Side-chain substitutions in a minibinder against a Mut7-C RNAse domain-containing protein

Target sequence: MKFLCDQMLGTLAKWMRIYGLDTFFAEGEIDDSKLIDICNKENRVMVTRDKNLISRAKRENIETIEIKTTDIDEQIMKVIKGIKIESKLILSRCILCNSLVEEVKKEKIKGKIPKKSYENNKEFWYCKKCDKIYWKGSHFENMIDKINQIKKSIEAS

Starting binder sequence: GKTKYEVLRESLKMAKEFLEELEEEAAREGDPDFDEDQAFFQAMFYVKEQLAAWDKEQEELAQ

Here is the predicted structure of the unmutated complex.
């Protein structure tokens, strides 16, 4: 299932890509007719806050998701509530360009990222289109430990 | 048990708090190499791990 977010939903599009959803983001001045054309040609679900665009898309048999809130958390939950989100697909797409990222061997990226980040991480992902390397980070593990400790304290009460 | 929706909502809230802490730490230390997109990627590993743990728990209960 593929999606298109209009110009007003750039932050939502970024989150959708992180969840592994193929998401076109309408950058710049693209008119409604072109957005509809892209959805038809690429079989994308139209995601927008614009009620007129929703009505027009429905008349052309384009599947739609209407976003009625400005709260990003509710927007994210609205989209993923009706979709089977698989944990293995989370972080499978580049945040910046929607391309699939691929795991790369540590030895291939030596000297391409800050030395401390290279030394403290074992797993790396690469977006070929953006030439960008991603990694989990050492601070993340410390934060997870703190969160789990807090959760255990609450459950023991 | 929690529903998958509840797990996703809670983990998203915690990932946003983690992202805020990364940004505050970078500001305190004056880190010139801070990368917002990398921080975003790191925060979302939390969501990925919480969902994976929940899926595994559901599989074990279904046996």
């Amino acid at each position: 299932m593929k999606f298109l977010c209009d110009q007003m939903l750039g932050t939502l599009a970024k989150w959708m890509r992180i969840y592994g959803l193929d998401t076109f983001f309408a950058e710049g001045e693209i008119d409604d007719s072109k957005l509809i054309d892209i959805c038809n040609k690429e079989n994308r679900v139209m995601v927008t806050r614009d009620k007129n665009l929703i009505s027009r898309a429905k008349r052309e048999n384009i599947e739609t998701i209407e976003i009625k809130t400005t709260d990003i958390d509710e927007q994210i939950m609205k989209v993923i509530k009706g979709i089977k989100i698989e944990s293995k697909l989370i972080l499978s797409r580049c945040i910046l360009c929607n391309s699939l990222v691929e795991e790369v061997k540590k030895e291939k990226i030596k000297g391409k990222i800050p030395k401390k980040s290279y030394e403290n991480n074992k797993e790396f992902w690469y977006c070929k289109k953006c030439d960008k390397i991603y990694w989990k980070g050492s601070h993340f593990e410390n934060m997870i430990d703190k969160i789990n400790q807090i959760k255990k304290s609450i459950e023991a009460s | 048990g929690k529903t998958k929706y509840e797990v996703l909502r809670e983990s998203l809230k915690m990932a946003k708090e983690f992202l805020e802490e990364l940004e505050e730490e970078a500001a305190r230390e004056g880190d010139p190499d801070f990368d917002e997109d990398q921080a975003f990627f790191q925060a979302m590993f939390y969501v990925k791990e919480q969902l994976a743990a929940w899926d595994k728990e559901q599989e074990e209960l279904a046996q």

The target was an archaeal Mut7-C RNAse domain-containing protein, and the 63-residue binder met it with two helices. The first lay against the target's W15 and the helical stretch from D73 to K81, and also reached M143 and I147. The second covered the target's I18, Y19 and L91, ran past S87, and touched the segment from Y134 to F140. All structures and effects described here came from computation rather than experiment.

1. For the F45M mutant, binding to the target was predicted to be about the same as for the starting design. Methionine at this second-helix position kept the ring's contacts with target residues L91, W125, K136 and F140, suggesting that aromaticity was unnecessary. The starting design remained the running best.

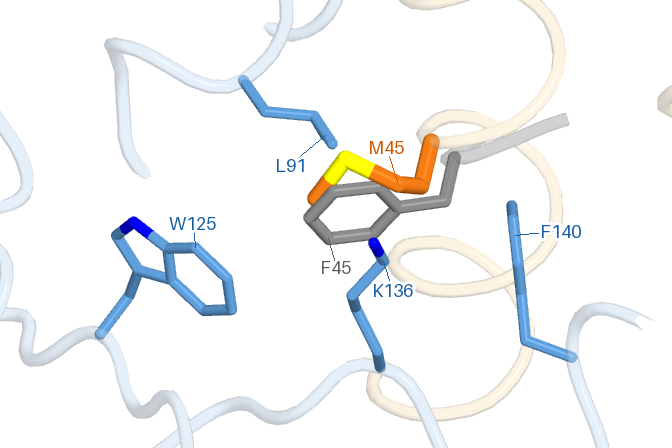
F45M beside target residues L91, W125, K136 and F140, with the old side chain gray, the new one orange and the target's residues blue. Only one of the repeated predictions is pictured each time, with dashes for its possible hydrogen bonds; the discussion ignores those that don't recur across predictions.

2. Carrying Y5L, the binder formed a predicted interaction that roughly matched that of the running best. Leucine, like tyrosine, reached from the first helix to the target's M77 and K81, whose aliphatic portions apparently accepted either partner. Tyrosine was retained.

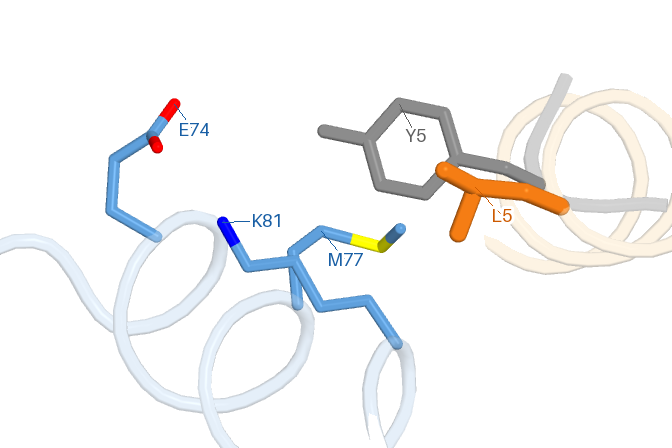
Y5L with target residues E74, M77 and K81.

3. In the D55E mutant, the modelled association was far stronger than in the running best. Aspartate, late in the second helix, had only grazed the target's S87, whereas glutamate rested against it and hydrogen-bonded to both its backbone and its side chain. The extra methylene probably brought the carboxylate within reach of these donors. Elsewhere, binder D33 gained contact with target P114, and binder R9 lost its salt bridge to target E74. This mutant became the running best.

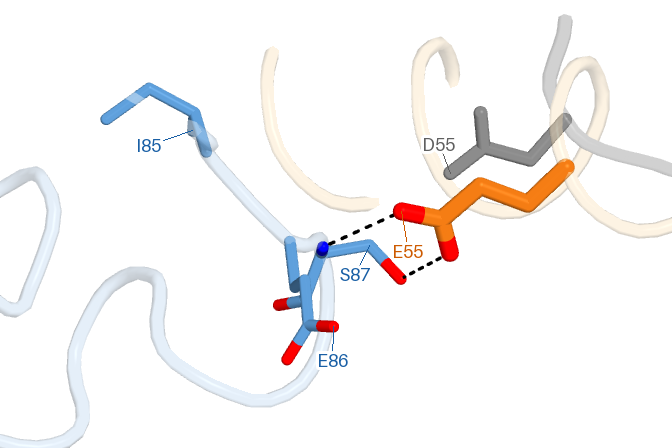
D55E with target residues I85, E86 and S87.

4. For the L12H mutant, binding was predicted to improve. Leucine in the first helix had made nonpolar contacts with the target's W15, I76 and M77. Histidine still lay against W15 and M77 and added hydrogen bonds to target Y19 and D73, although binder K16 no longer packed against D73. The imidazole ring seemed to suit a site that mixed hydrophobic surface with polar groups that leucine could not satisfy. L12H was carried forward with D55E.

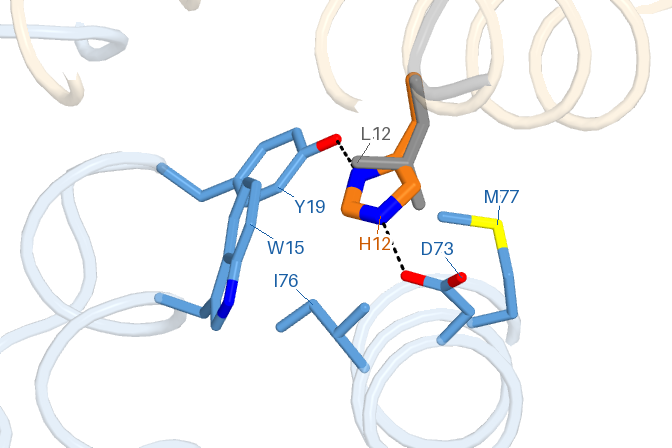
L12H with target residues W15, Y19, D73, I76 and M77.

5. Carrying E55N, the binder formed a weaker computed interaction than the running best. Asparagine kept a hydrogen bond to the target's S87 but lost the backbone bond and the packing there. A new hydrogen bond from binder K48 to the backbone of target K88 evidently did not compensate. Since both shorter residues, charged aspartate and neutral asparagine, fared worse than glutamate, reach was the likely requirement. E55 stayed.

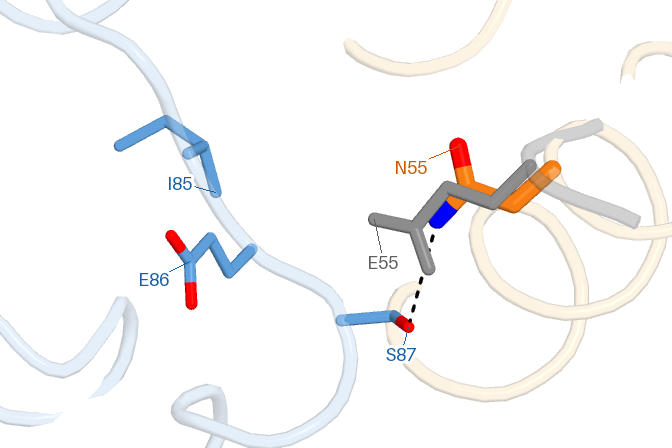
E55N with target residues I85, E86 and S87.

6. In the F40M mutant, the predicted association was stronger than in the running best. Phenylalanine in the second helix had touched the target's K14, W15, I18 and I95, while methionine kept only W15 and I18. Elsewhere, binder K16 regained its packing against target D73, binder L19 met target W15, and binder D37 lost contact with target L96. The flexible side chain may have let the first helix settle more closely, but its own contacts did not explain the gain. F40M joined the running best.

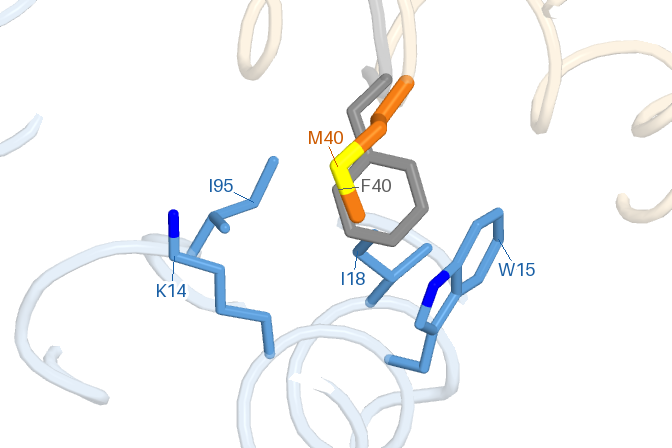
F40M with target residues K14, W15, I18 and I95.

7. For the M44E mutant, computed binding was essentially unchanged. Glutamate in the middle of the second helix kept methionine's contacts with the target's I18, Y19 and L91 and exchanged W15 for I90, while binder H12 ceased to pack against target Y19. A charge among such hydrophobic neighbors is usually costly, and the contacts did not show why it was tolerated. Methionine was retained.

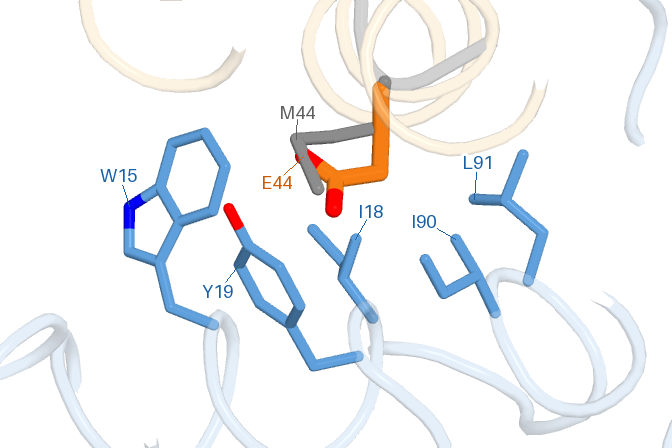
M44E with target residues W15, I18, Y19, I90 and L91.

8. Carrying F18Y, the binder was expected to hold the target about as firmly as the running best did. The first-helix ring still rested on the target's M143 and now also touched I147. The added hydroxyl made no hydrogen bond to the target, which may explain the lack of benefit. The substitution was not kept.

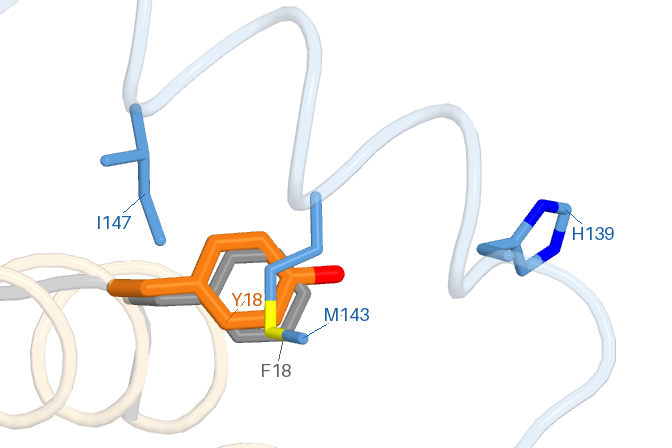
F18Y with target residues H139, M143 and I147.

9. In the F41I mutant, the modelled association was about as strong as in the running best. Phenylalanine in the second helix had contacted the target's L91, W125, Y134 and W135, and the smaller isoleucine lost both tryptophans. Binder D37 gained a salt bridge to target K132, possibly offsetting that loss. F41 stayed.

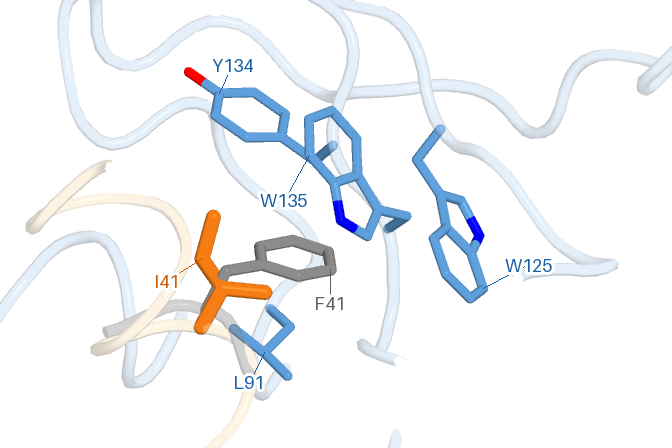
F41I with target residues L91, W125, Y134 and W135.

10. For the F41Y mutant, no clear difference in binding was predicted. Tyrosine reproduced phenylalanine's contacts with the target's L91, W125, Y134 and W135, so this largely aromatic patch appeared to accommodate a hydroxyl without rewarding it. The running best was unchanged.

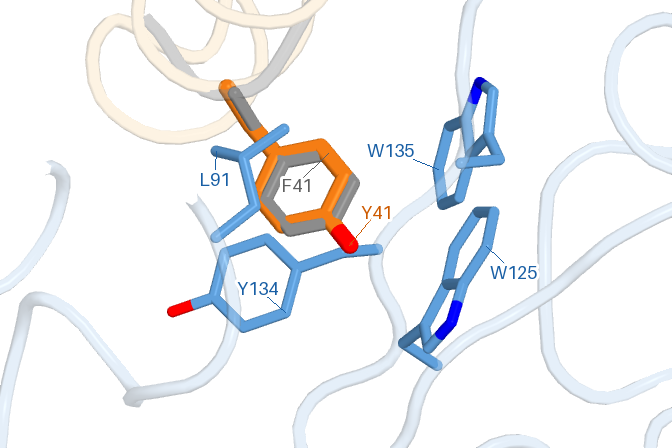
F41Y with target residues L91, W125, Y134 and W135.

11. Carrying F41W, the binder formed a computed interaction comparable to that of the running best. The larger indole kept the target's L91, W125 and Y134 and reached V101 in place of W135, while binder M40 gained contact with target K14. The site thus seemed to accept hydrophobic side chains of quite different sizes. Phenylalanine was again retained.

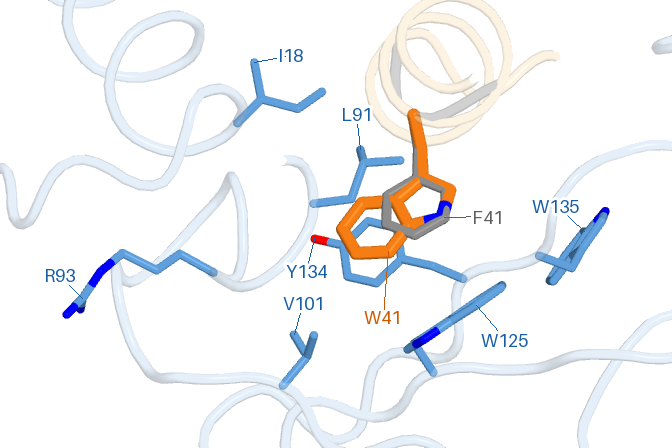
F41W with target residues including L91, V101, W125, Y134 and W135.

12. In the F45D mutant, the predicted association was about as strong as in the running best. Aspartate gave up the ring's contacts with the target's L91, W125 and F140, but stayed against K136 and formed a salt bridge with it. Binder Q38 gained contact with target Y134, and binder M44 lost target L91. The ion pair may have made up for the lost nonpolar packing, offering a second way to use this site. F45 stayed.

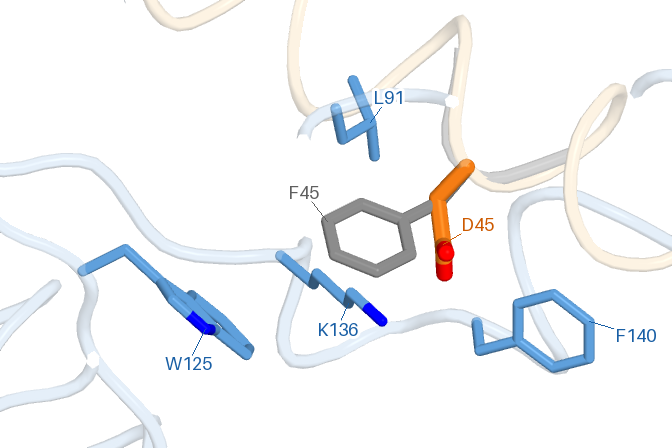
F45D with target residues L91, W125, K136 and F140.

13. For the R9M mutant, modelled binding hardly differed from that of the running best. This first-helix arginine, already without its salt bridge, simply lay against the target's M77, and methionine did likewise. The contact probably depended on the aliphatic chain more than on the charge. The substitution was not carried forward.

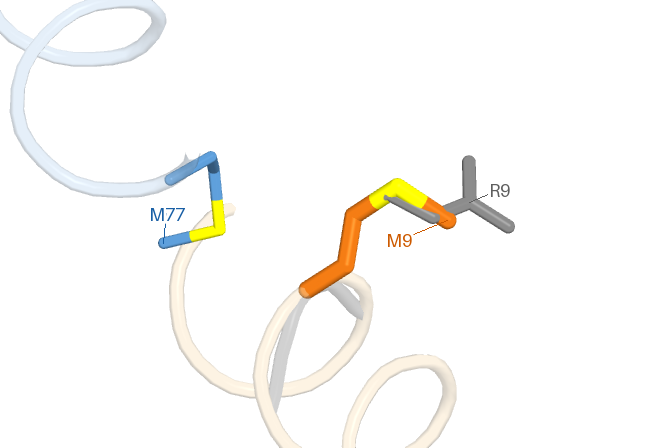
R9M with target residue M77.

14. Carrying K16I, the binder formed a predicted interaction on a par with that of the running best. Lysine in the first helix had touched the target's W15 and D73 and formed a salt bridge with the latter; isoleucine kept only W15. The ion pair apparently added little net stability, as can happen when charged groups must shed water to meet. Lysine was retained.

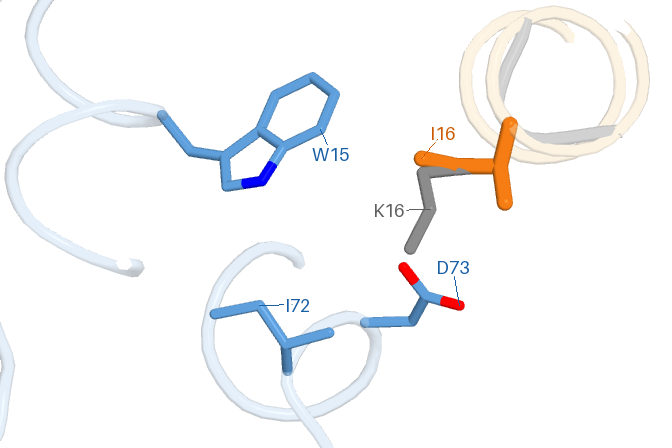
K16I with target residues W15, I72 and D73.

15. In the E49D mutant, the computed association was about as strong as in the running best. Glutamate in the second helix had leaned on the target's F140, whereas the shorter aspartate only brushed K136. This position seemed to contribute little, and E49 stayed.

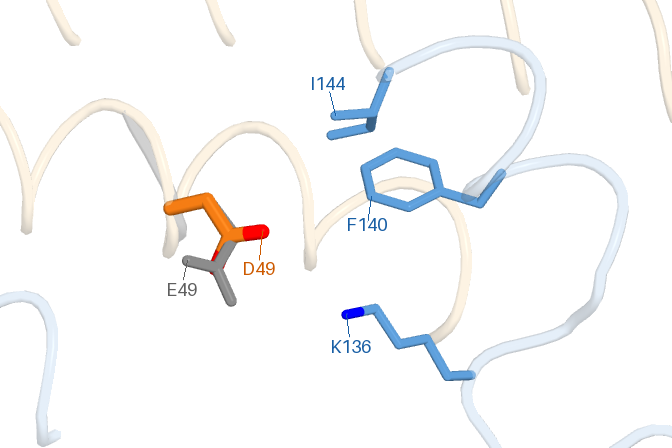
E49D with target residues K136, F140 and I144.

16. For the Y5F mutant, binding was predicted to remain much the same. Phenylalanine preserved the contacts with the target's M77 and K81. Together with the leucine result, this suggested that nonpolar bulk sufficed here, with or without a hydroxyl or a ring. The substitution was not kept.

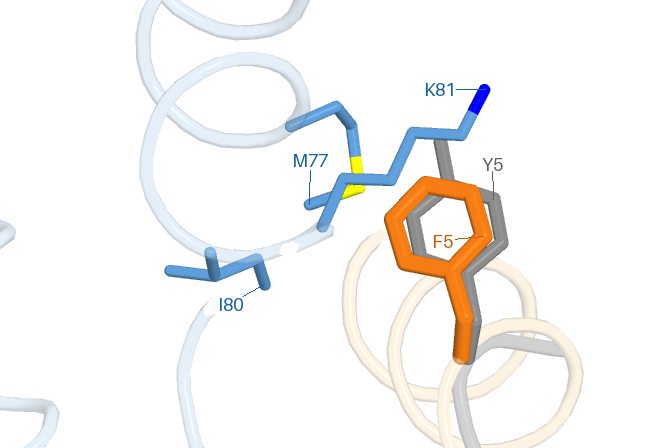
Y5F with target residues M77, I80 and K81.

The best design overall carried L12H, F40M and D55E. Its interface was modelled with confidence, and it was predicted to bind far better than the starting design.

Final binder sequence: GKTKYEVLRESHKMAKEFLEELEEEAAREGDPDFDEDQAMFQAMFYVKEQLAAWEKEQEELAQ

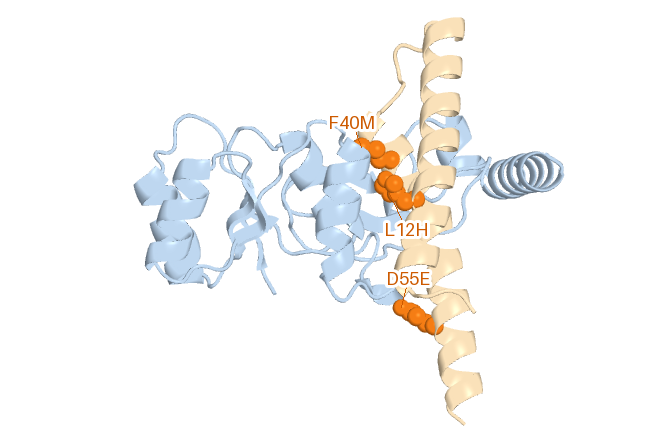
The final complex, with the target pale blue, the binder pale orange, and the side chains from L12H, F40M and D55E as orange spheres.

Against this target, the predictions most clearly favored glutamate at binder position 55, apparently for its reach to both the backbone and the side chain of target S87. At position 12 they favored histidine, which combined packing against target W15 with hydrogen bonds to Y19 and D73. At position 40 they preferred flexible methionine to phenylalanine against target W15 and I18.

The surrounding positions were more permissive. Binder positions 5 and 41 accepted aliphatic or aromatic side chains, position 45 accepted either hydrophobic packing or an ion pair with target K136, and the substitutions at 9, 16, 18, 44 and 49 made little difference individually. Hydrogen bonds from binder K4, Q38, Y46 and K48 and salt bridges from D35 and D37 appeared in both the starting and final models, but their importance went untested. The predictions argued against a short side chain at position 55 and gave no reason to enlarge the rings at 18 or 41.